Target, a helix-turn-helix transcriptional regulator from Actinomycetota: MPTDSLGTAIRAARAAHGLSLQQVAERAGCSPGYVHKLEMDRVRTPSPRVLAGLAEALGLPYDQLMGAAGYEPLATAPTPPAMPGAIKRYSNAHIVKLLEEVQRELAAIRELLATTIRVQ

Starting antibody Fv: VH: QVQLVESGGGVVQPGRSLRLSCAASGFTFSSYTMHWVRQAPGKGLEWVAIISTDGDRKYYADSVKGRFTISRDNSKNTLHLQMNSLRAEDTAIYYCARDVDPDDDDELDYNMGVWGQGTTVTVSS VL: QSVLTQPPSVSEAPRQRVTISCSGSSSNIGVEDVNWYQQFPGKAPKLLIYYQEIRMSGVSDRFSGSKSGTSASLAISGLQSEDEAYYYCAAVDRSLRSLVFGGGTKLTVL

Folding the sequences together gives this model.
């Protein structure tokens, strides 16, 4: 049997809890527009941070959401080898997306710090 | 404070060129898809162009294809619109606009959540 | 004439409810999301609602949006004089490969 898509799983769980897009987004730490895109399967590389927040907010297994998003489950990762770099837990595409998210968050922190310094 | 400020408008004759600029502040410019939208006097809104975060994907309304070029300089937080071969029907207020959310999917979004005040371009003989 | 058709004007008394329609086709509203913009005279447009129903931060819950088939609606309840403005719907059109706006609706609060 095929597994439901990430978007279908999120939509069904949100409907079951009677939550609006705004309410879910607040709990997951993202915009309502991002939740909408996730429900429509429009997000190429969903943020692992947001998926964790959705899993908590919607009572869904985190590994289920990560698997539906195309991430490798950490529980199935082999024991780390004695040699660094021998095992890959995330695809290159997912690593690139994570780095882009880190870059965006660092830019936001820099902007906040610049604003704080100006006020002081 | 998220802010977009357009400049470079003016009065020009048909066939001439103008370059519009939009200075962005208060957000991470390089994370957002940007747009130009125009409004002719007494008329409705007309979307003009979109540019992806890295500047590699650009799309234009048919009315301006081949004459207008959208570009961005992420190091200077500026968006530009080069307008060549101007026509009377290009007379409008030109708005710079930013999407609601940072770009994070394969498809460009058209949710213009932040707008500048506009700059006026008048093309007349 | 506009790809997205809106009534040129609507009017209603204060504290009443008004609905502004936006009619499209299977190449736009039928398959793409709908946004709504408010514009006061002499001012830049302001995004009210995106993805059919999501209100921007700071927008009153008197404003609501919906989509059915190839049409969309903006509803405004509890009308106030400050709601007098032009309202534009917008959606991507896949055939034109561009964003299209409706022709705009002038709302008058009587």
């Amino acid at each position: 049997m095929p597994t439901d898509s990430l978007g279908t799983a999120i939509r069904a769980a949100r409907a079951a809890h009677g939550l609006s897009l705004q309410q879910v987004a607040e709990r997951a730490g993202c915009s309502p527009g991002y939740v909408h895109k996730l429900e429509m399967d429009r997000v190429r590389t969903p943020s692992p941070r947001v998926l964790a927040g959705l899993a908590e907010a919607l009572g869904l297994p985190y590994d289920q959401l990560m698997g539906a998003a195309g991430y490798e489950p950490l529980a199935t990762a082999p024991t780390p080898p004695a040699m660094p770099g021998a095992i890959k837990r995330y695809s290159n595409a997912h690593i690139v997306k994570l780095l882009e998210e880190v870059q965006r968050e660092l830019a936001a922190i820099r902007e906040l710090l610049a604003t704080t310094i100006r006020v002081q | 404070q998220v802010q977009l400020v357009e400049s470079g408008g003016g009065v020009v004759q048909p066939g001439r060129s103008l370059r519009l600029s939009c200075a962005a502040s208060g957000f991470t410019f390089s994370s957002y898809t940007m747009h130009w939208v125009r409004q002719a006097p007494g008329k409705g809104l007309e979307w003009v162009a979109i540019i992806s975060t890295d500047g590699d994907r650009k799309y234009y309304a048919d009315s301006v294809k081949g004459r207008f070029t959208i570009s961005r300089d992420n190091s200077k937080n500026t968006l530009h619109l080069q307008m060549n071969s101007l026509r009377a029907e290009d007379t409008a207020i030109y708005y710079c606009a930013r999407d609601v959310d940072p770009d994070d999917d394969d498809e460009l979004d058209y949710n213009m959540g932040v707008w500048g005040q506009g700059t006026t371009v008048t093309v007349s003989s | 004439q506009s790809v997205l058709t809106q009534p040129p004007s609507v009017s209603e008394a204060p504290r009443q409810r008004v609905t502004i329609s936006c009619s499209g086709s299977s190449s736009n509203i039928g398959v793409e999301d709908v946004n709504w913009y408010q514009q006061f005279p002499g001012k830049a447009p302001k995004l009210l609602i995106y993805y059919q129903e999501i209100r921007m931060s700071g927008v009153s819950d008197r404003f609501s949006g919906s989509k059915s088939g190839t049409s969309a609606s903006l509803a405004i309840s509890g009308l106030q004089s400050e709601d007098e403005a032009y309202y534009y719907c917008a959606a991507v059109d896949r055939s034109l490969r561009s964003l299209v706006f409706g022709g705009g609706t002038k709302l008058t609060v009587l």

The site spans short helices and loops of the target. Acidic residues in CDR-H3 of the heavy chain (HC) reach target S31, Y34, K37 and R44, while the light chain (LC) covers L21, P32, G33, H36 and R42. Binder residues are marked HC or LC and numbered sequentially along each chain. All structures and binding outcomes here are computed, not measured. Each mutant is built on, and compared with, the best design so far: the incumbent.

Problem: Is the HC D104Y, LC Y50N mutant expected to keep, gain or lose binding?

Solution: Likely to keep it, so the incumbent stays. HC D104 pairs with target K37 and rests against Y34; the uncharged tyrosine lies against target S47 instead. LC N50 only grazes target G33, which Y50 packed against. The pose shifts, and HC E107 replaces HC D106 as the partner of target R44, suggesting that this acidic loop has charges to spare.

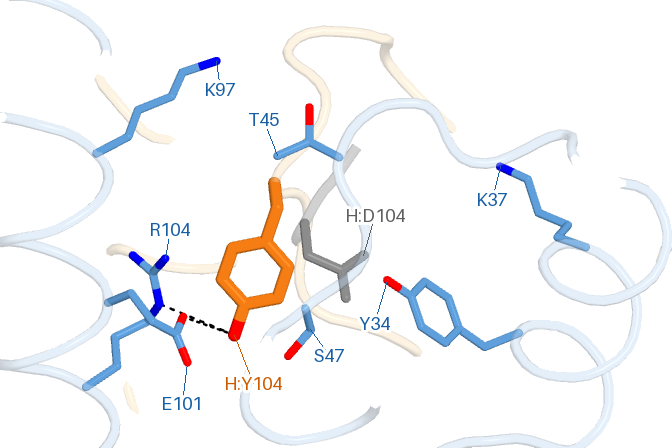
HC D104Y near target Y34, K37 and S47, with the old side chain gray, the new one orange and target residues blue. Here and below, any dashes link polar atoms that lie close in one sampled model; the text counts only contacts that most of the models share.

Problem: Can HC D101E with HC D105G be regarded as beneficial?

Solution: No, the pair is predicted to be inconsequential. Glutamate preserves the hydrogen bond from HC 101 to target S31, and glycine gives up only a glancing contact with target R44.

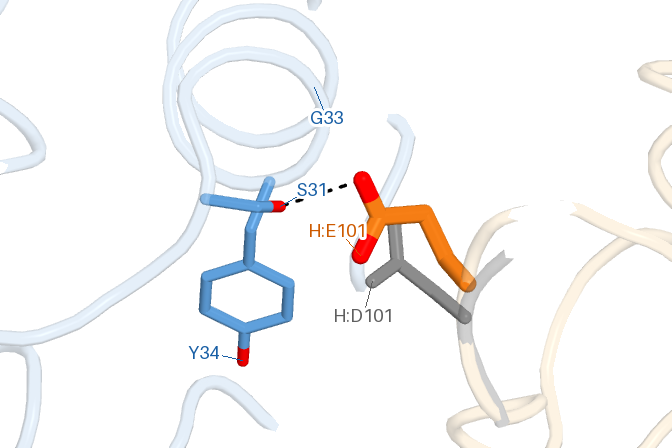
HC D101E beside target S31, G33 and Y34.

Problem: Claim: the LC I54S, LC R55K mutant binds better than the incumbent. Agree or disagree?

Solution: Disagree; it is predicted to bind worse and has no reliable pose. In CDR-L2, LC I54 sits against target L21 and P32, while LC R55 just brushes Q22. Putting a small polar serine on that hydrophobic patch is the likelier problem, though the substitutions are not separated.

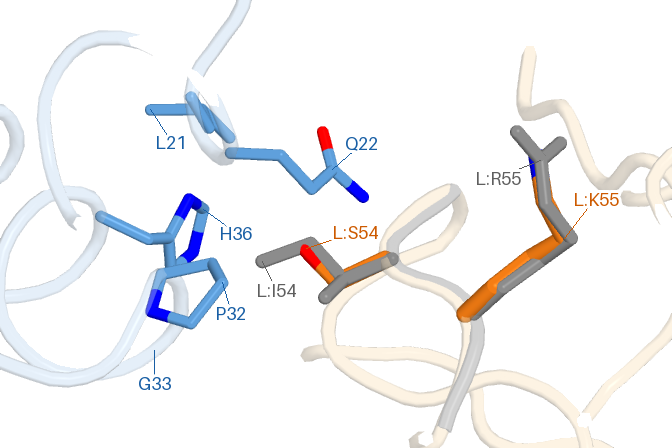
LC I54S and R55K, laid onto the earlier pose, near target L21, Q22 and P32.

Problem: Is binding worse or better with HC D109S and LC I54V?

Solution: Worse, by prediction, and the pose is uncertain. Serine cannot reproduce the salt bridge from HC D109 to target K37, and valine offers one carbon less to target L21 and P32. Either loss could matter.

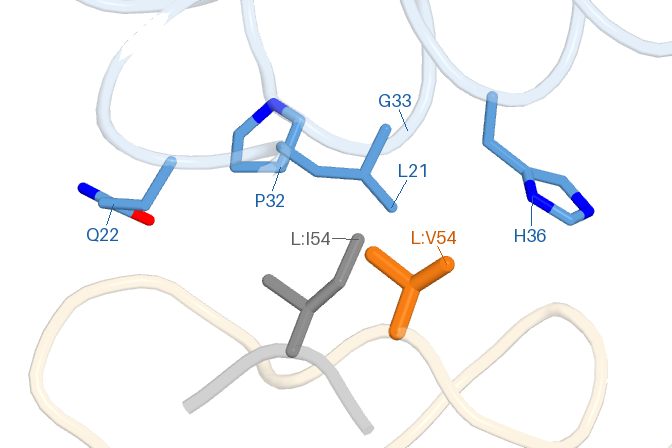
LC I54V near target L21, Q22 and P32.

Problem: Do HC S31R and HC D109S favor binding or disfavor it?

Solution: Neither, the prediction suggests. HC 31, in CDR-H1, has no lasting target contact with either side chain. HC S109 gives up the bridge to target K37 at no apparent cost, perhaps because HC D104 also serves that lysine. This points toward LC I54V as the previous mutant's weakness.

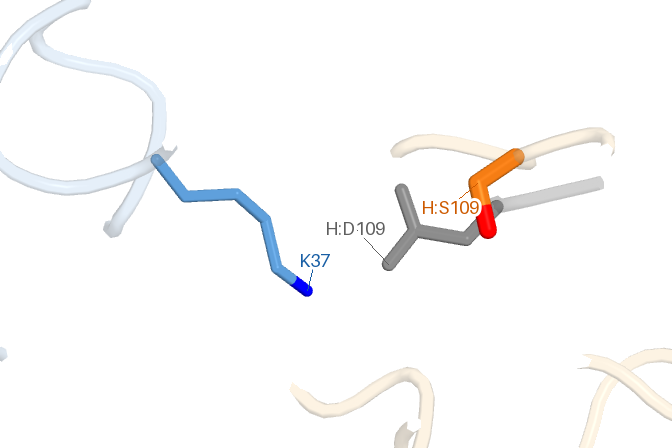
HC D109S beside target K37.

Problem: Should we expect HC D101L with LC D33W to keep, gain or lose binding?

Solution: Likely to lose it, with no dependable pose. HC D101 hydrogen-bonds to target S31, while LC D33, in CDR-L1, hydrogen-bonds to target H36 and pairs with R42. Hydrophobic replacements probably suit these polar partners poorly, but the blame cannot be divided.

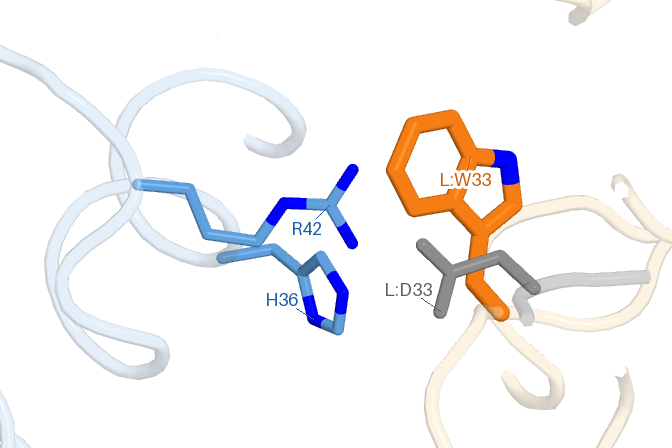
LC D33W beside target H36 and R42.

Problem: Are HC R57K and LC I29D beneficial for engaging the target?

Solution: Yes, binding is predicted to improve, and both carry forward in a new incumbent. Neither HC 57 (CDR-H2) nor LC 29 (CDR-L1) holds a target contact before or after, so the effect appears indirect. The pose shifts toward the target's C-terminal stretch: HC Y32 hydrogen-bonds to target E100 and HC P102 settles against A93 and V96, while HC D106 stops packing against target R44.

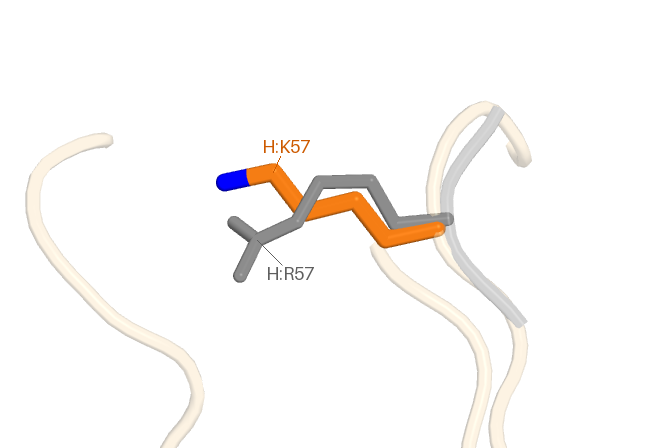
HC R57K, with the old binder laid onto the new pose and no target residue close enough to draw.

Problem: Claim: HC D101E with LC Q52E beats the incumbent. Agree or disagree?

Solution: Disagree; predicted binding is about equal. HC E101 keeps the hydrogen bond to target S31 and exchanges a salt bridge with K97 for packing and a backbone hydrogen bond at G33, apparently an even trade. LC 52, in CDR-L2, only skims target H36 as either residue.

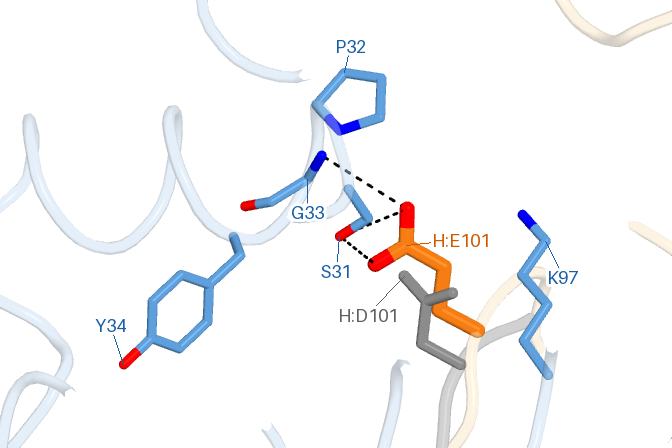
HC D101E among target S31, G33 and K97.

Problem: Is binding worse or better with HC S31A and HC D104E?

Solution: Neither; it is modeled as unchanged. Alanine loosens the contact of HC 31 with target V96. The longer HC E104 stays against target Y34, reaches A93 and hydrogen-bonds to S31 and S91. However, HC D101 loses target S31 and LC E32 loses its salt bridge to target R42, so gains and losses may cancel.

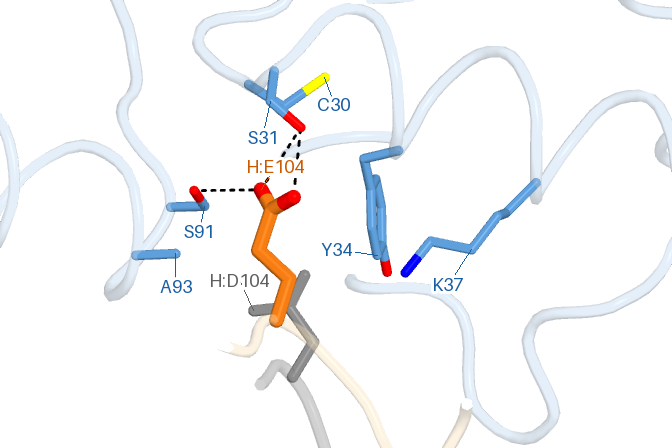
HC D104E near target S31, Y34, S91 and A93.

Problem: Do HC P102E and LC Q52Y favor binding or disfavor it?

Solution: They are predicted to favor it, and both join the incumbent. Where LC Q52 hardly reached target H36, tyrosine packs against H36 and L21 and hydrogen-bonds to R14, using both ring and hydroxyl. HC E102 abandons the proline's contacts with target A93 and V96.

The pose moves too. LC E32 switches from target R42 to R11 and engages H36, while the hydrogen bonds from HC Y32 and HC D101 disappear. The tyrosine is the more visible explanation, but it is never tested alone.

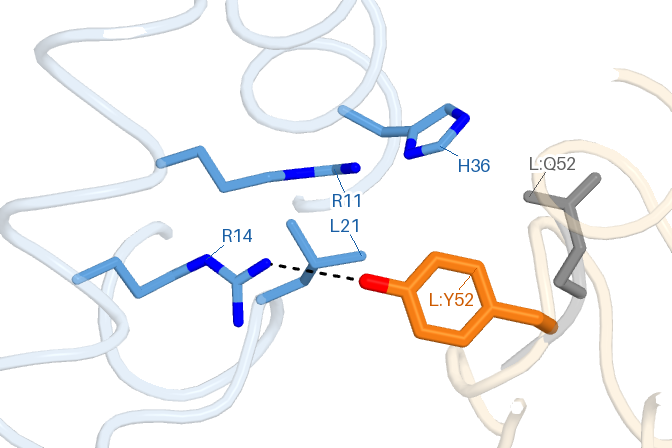
LC Q52Y among target R11, R14, L21 and H36.

Problem: Is the LC E53S, LC V92T mutant expected to keep, gain or lose binding?

Solution: Likely to lose it, by a large margin. LC E53 lies against target L21 and hydrogen-bonds to its backbone; serine does neither, presumably being too short. LC E32 also leaves target R11 and H36 and returns to R42. LC 92, in CDR-L3, makes no lasting contact either way, so E53S is the stronger suspect, though V92T could act indirectly.

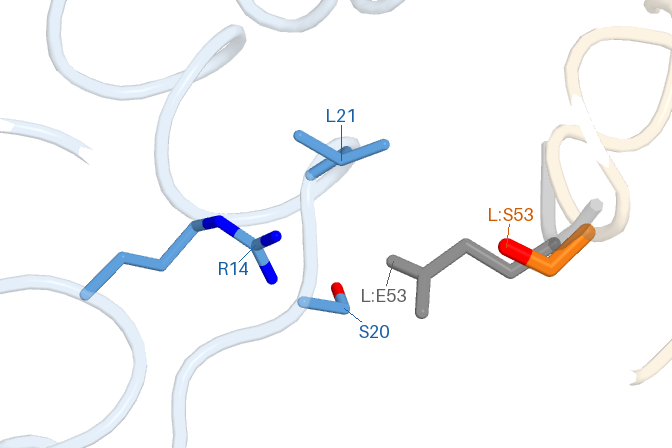
LC E53S beside target R14, S20 and L21.

Problem: Can HC Y110F with LC S98I be regarded as beneficial?

Solution: No, the predicted effect is negligible. These CDR-H3 and CDR-L3 positions stay off the target before and after. LC D33 loses its hydrogen bond to target H36, apparently without penalty.

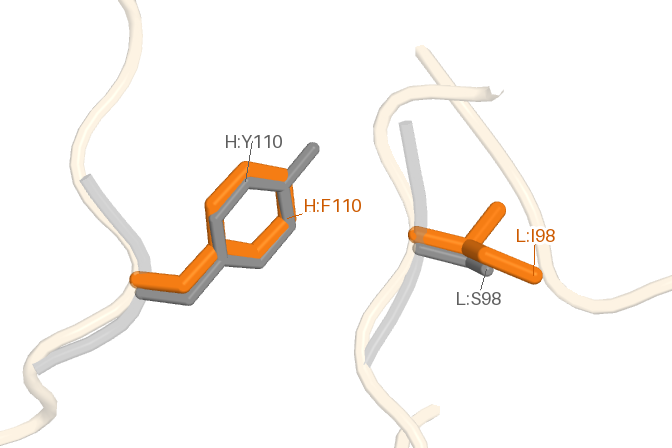
HC Y110F and LC S98I, with no target residue close enough to draw.

Problem: Claim: the HC T33G, HC D101E mutant is the better binder. Agree or disagree?

Solution: Disagree; the two are predicted to be about equal. HC 33, in CDR-H1, has no stable target contact as either residue. HC D101 now only grazes target S31, and glutamate merely extends that light touch to G33, Y34 and K37.

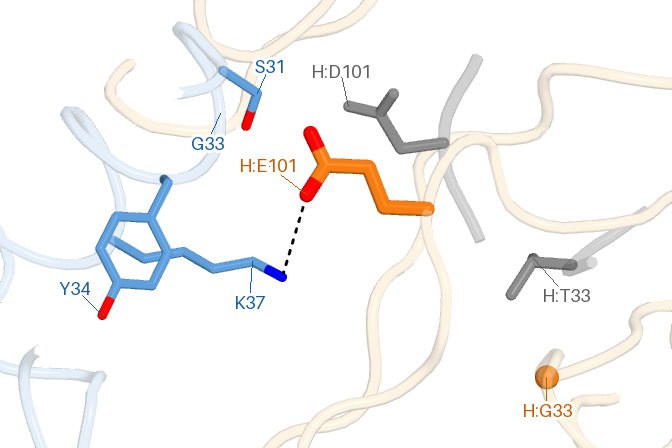
HC D101E and T33G, with target S31, G33, Y34 and K37.

Problem: Is binding worse or better with HC D109N and LC I54F?

Solution: Far worse in the prediction, with no trustworthy pose. Asparagine removes the charge that paired with target K37, and phenylalanine puts a bulky ring where isoleucine fitted against target L21, Q22 and P32. Since serine was tolerated at HC 109, a poor fit at LC 54 seems likelier, although that comparison comes from an earlier incumbent.

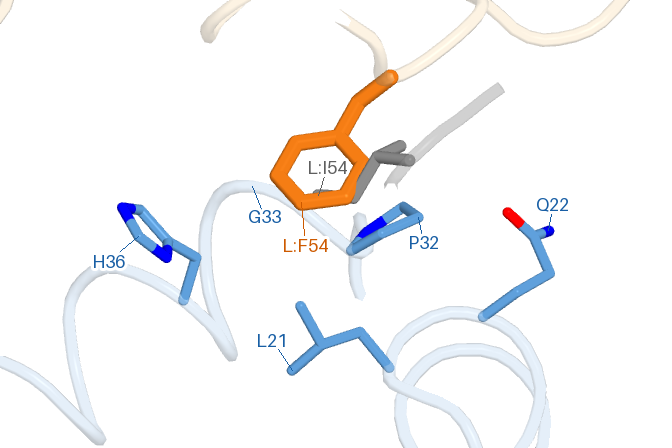
LC I54F near target L21, Q22 and P32.

The best design overall carries HC R57K, HC P102E, LC I29D and LC Q52Y. It is predicted to bind far better than the starting antibody, with moderate confidence in its interface.

Final design: VH: QVQLVESGGGVVQPGRSLRLSCAASGFTFSSYTMHWVRQAPGKGLEWVAIISTDGDKKYYADSVKGRFTISRDNSKNTLHLQMNSLRAEDTAIYYCARDVDEDDDDELDYNMGVWGQGTTVTVSS VL: QSVLTQPPSVSEAPRQRVTISCSGSSSNDGVEDVNWYQQFPGKAPKLLIYYYEIRMSGVSDRFSGSKSGTSASLAISGLQSEDEAYYYCAAVDRSLRSLVFGGGTKLTVL

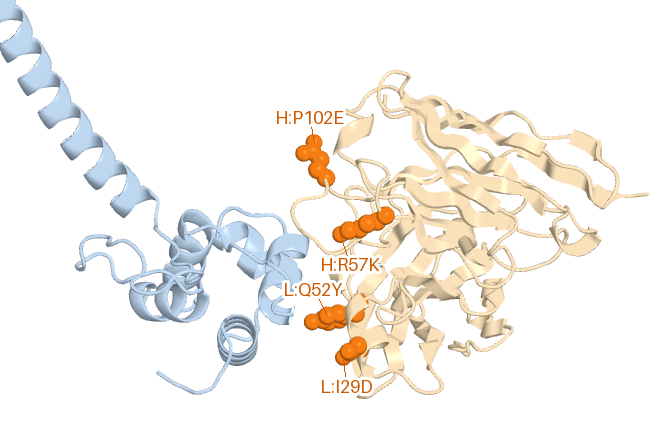
The final complex, with the target pale blue, the binder pale orange and side chains that differ from the start as orange spheres.

Against this target, the predictions favor a close-fitting CDR-L2 flanked by acids. LC Y51 covers target G33 and H36, and LC Y52 bridges R14, L21 and H36. LC 53 seems to need glutamate's reach to the backbone of target L21. LC 54 appears to want isoleucine against target L21 and P32: every mutant with serine, valine or phenylalanine there fares worse, though each has a second substitution.

Carboxylates meet the target's basic residues: LC E32 pairs with R11, LC D33 with R42, HC D104 and D109 with K37, and HC D106 with R44. CDR-H3 looks more forgiving, tolerating the loss of an individual acid in several mutants, and glutamate at HC 101 brings no predicted gain.

The predictions argue against resizing LC 54, shortening LC 53, or making HC 101 and LC 33 hydrophobic together. Extra positive charge also seems unpromising, though this is untested near the site's arginines, where LC K67 and LC R94 already sit close to target R11 and R42.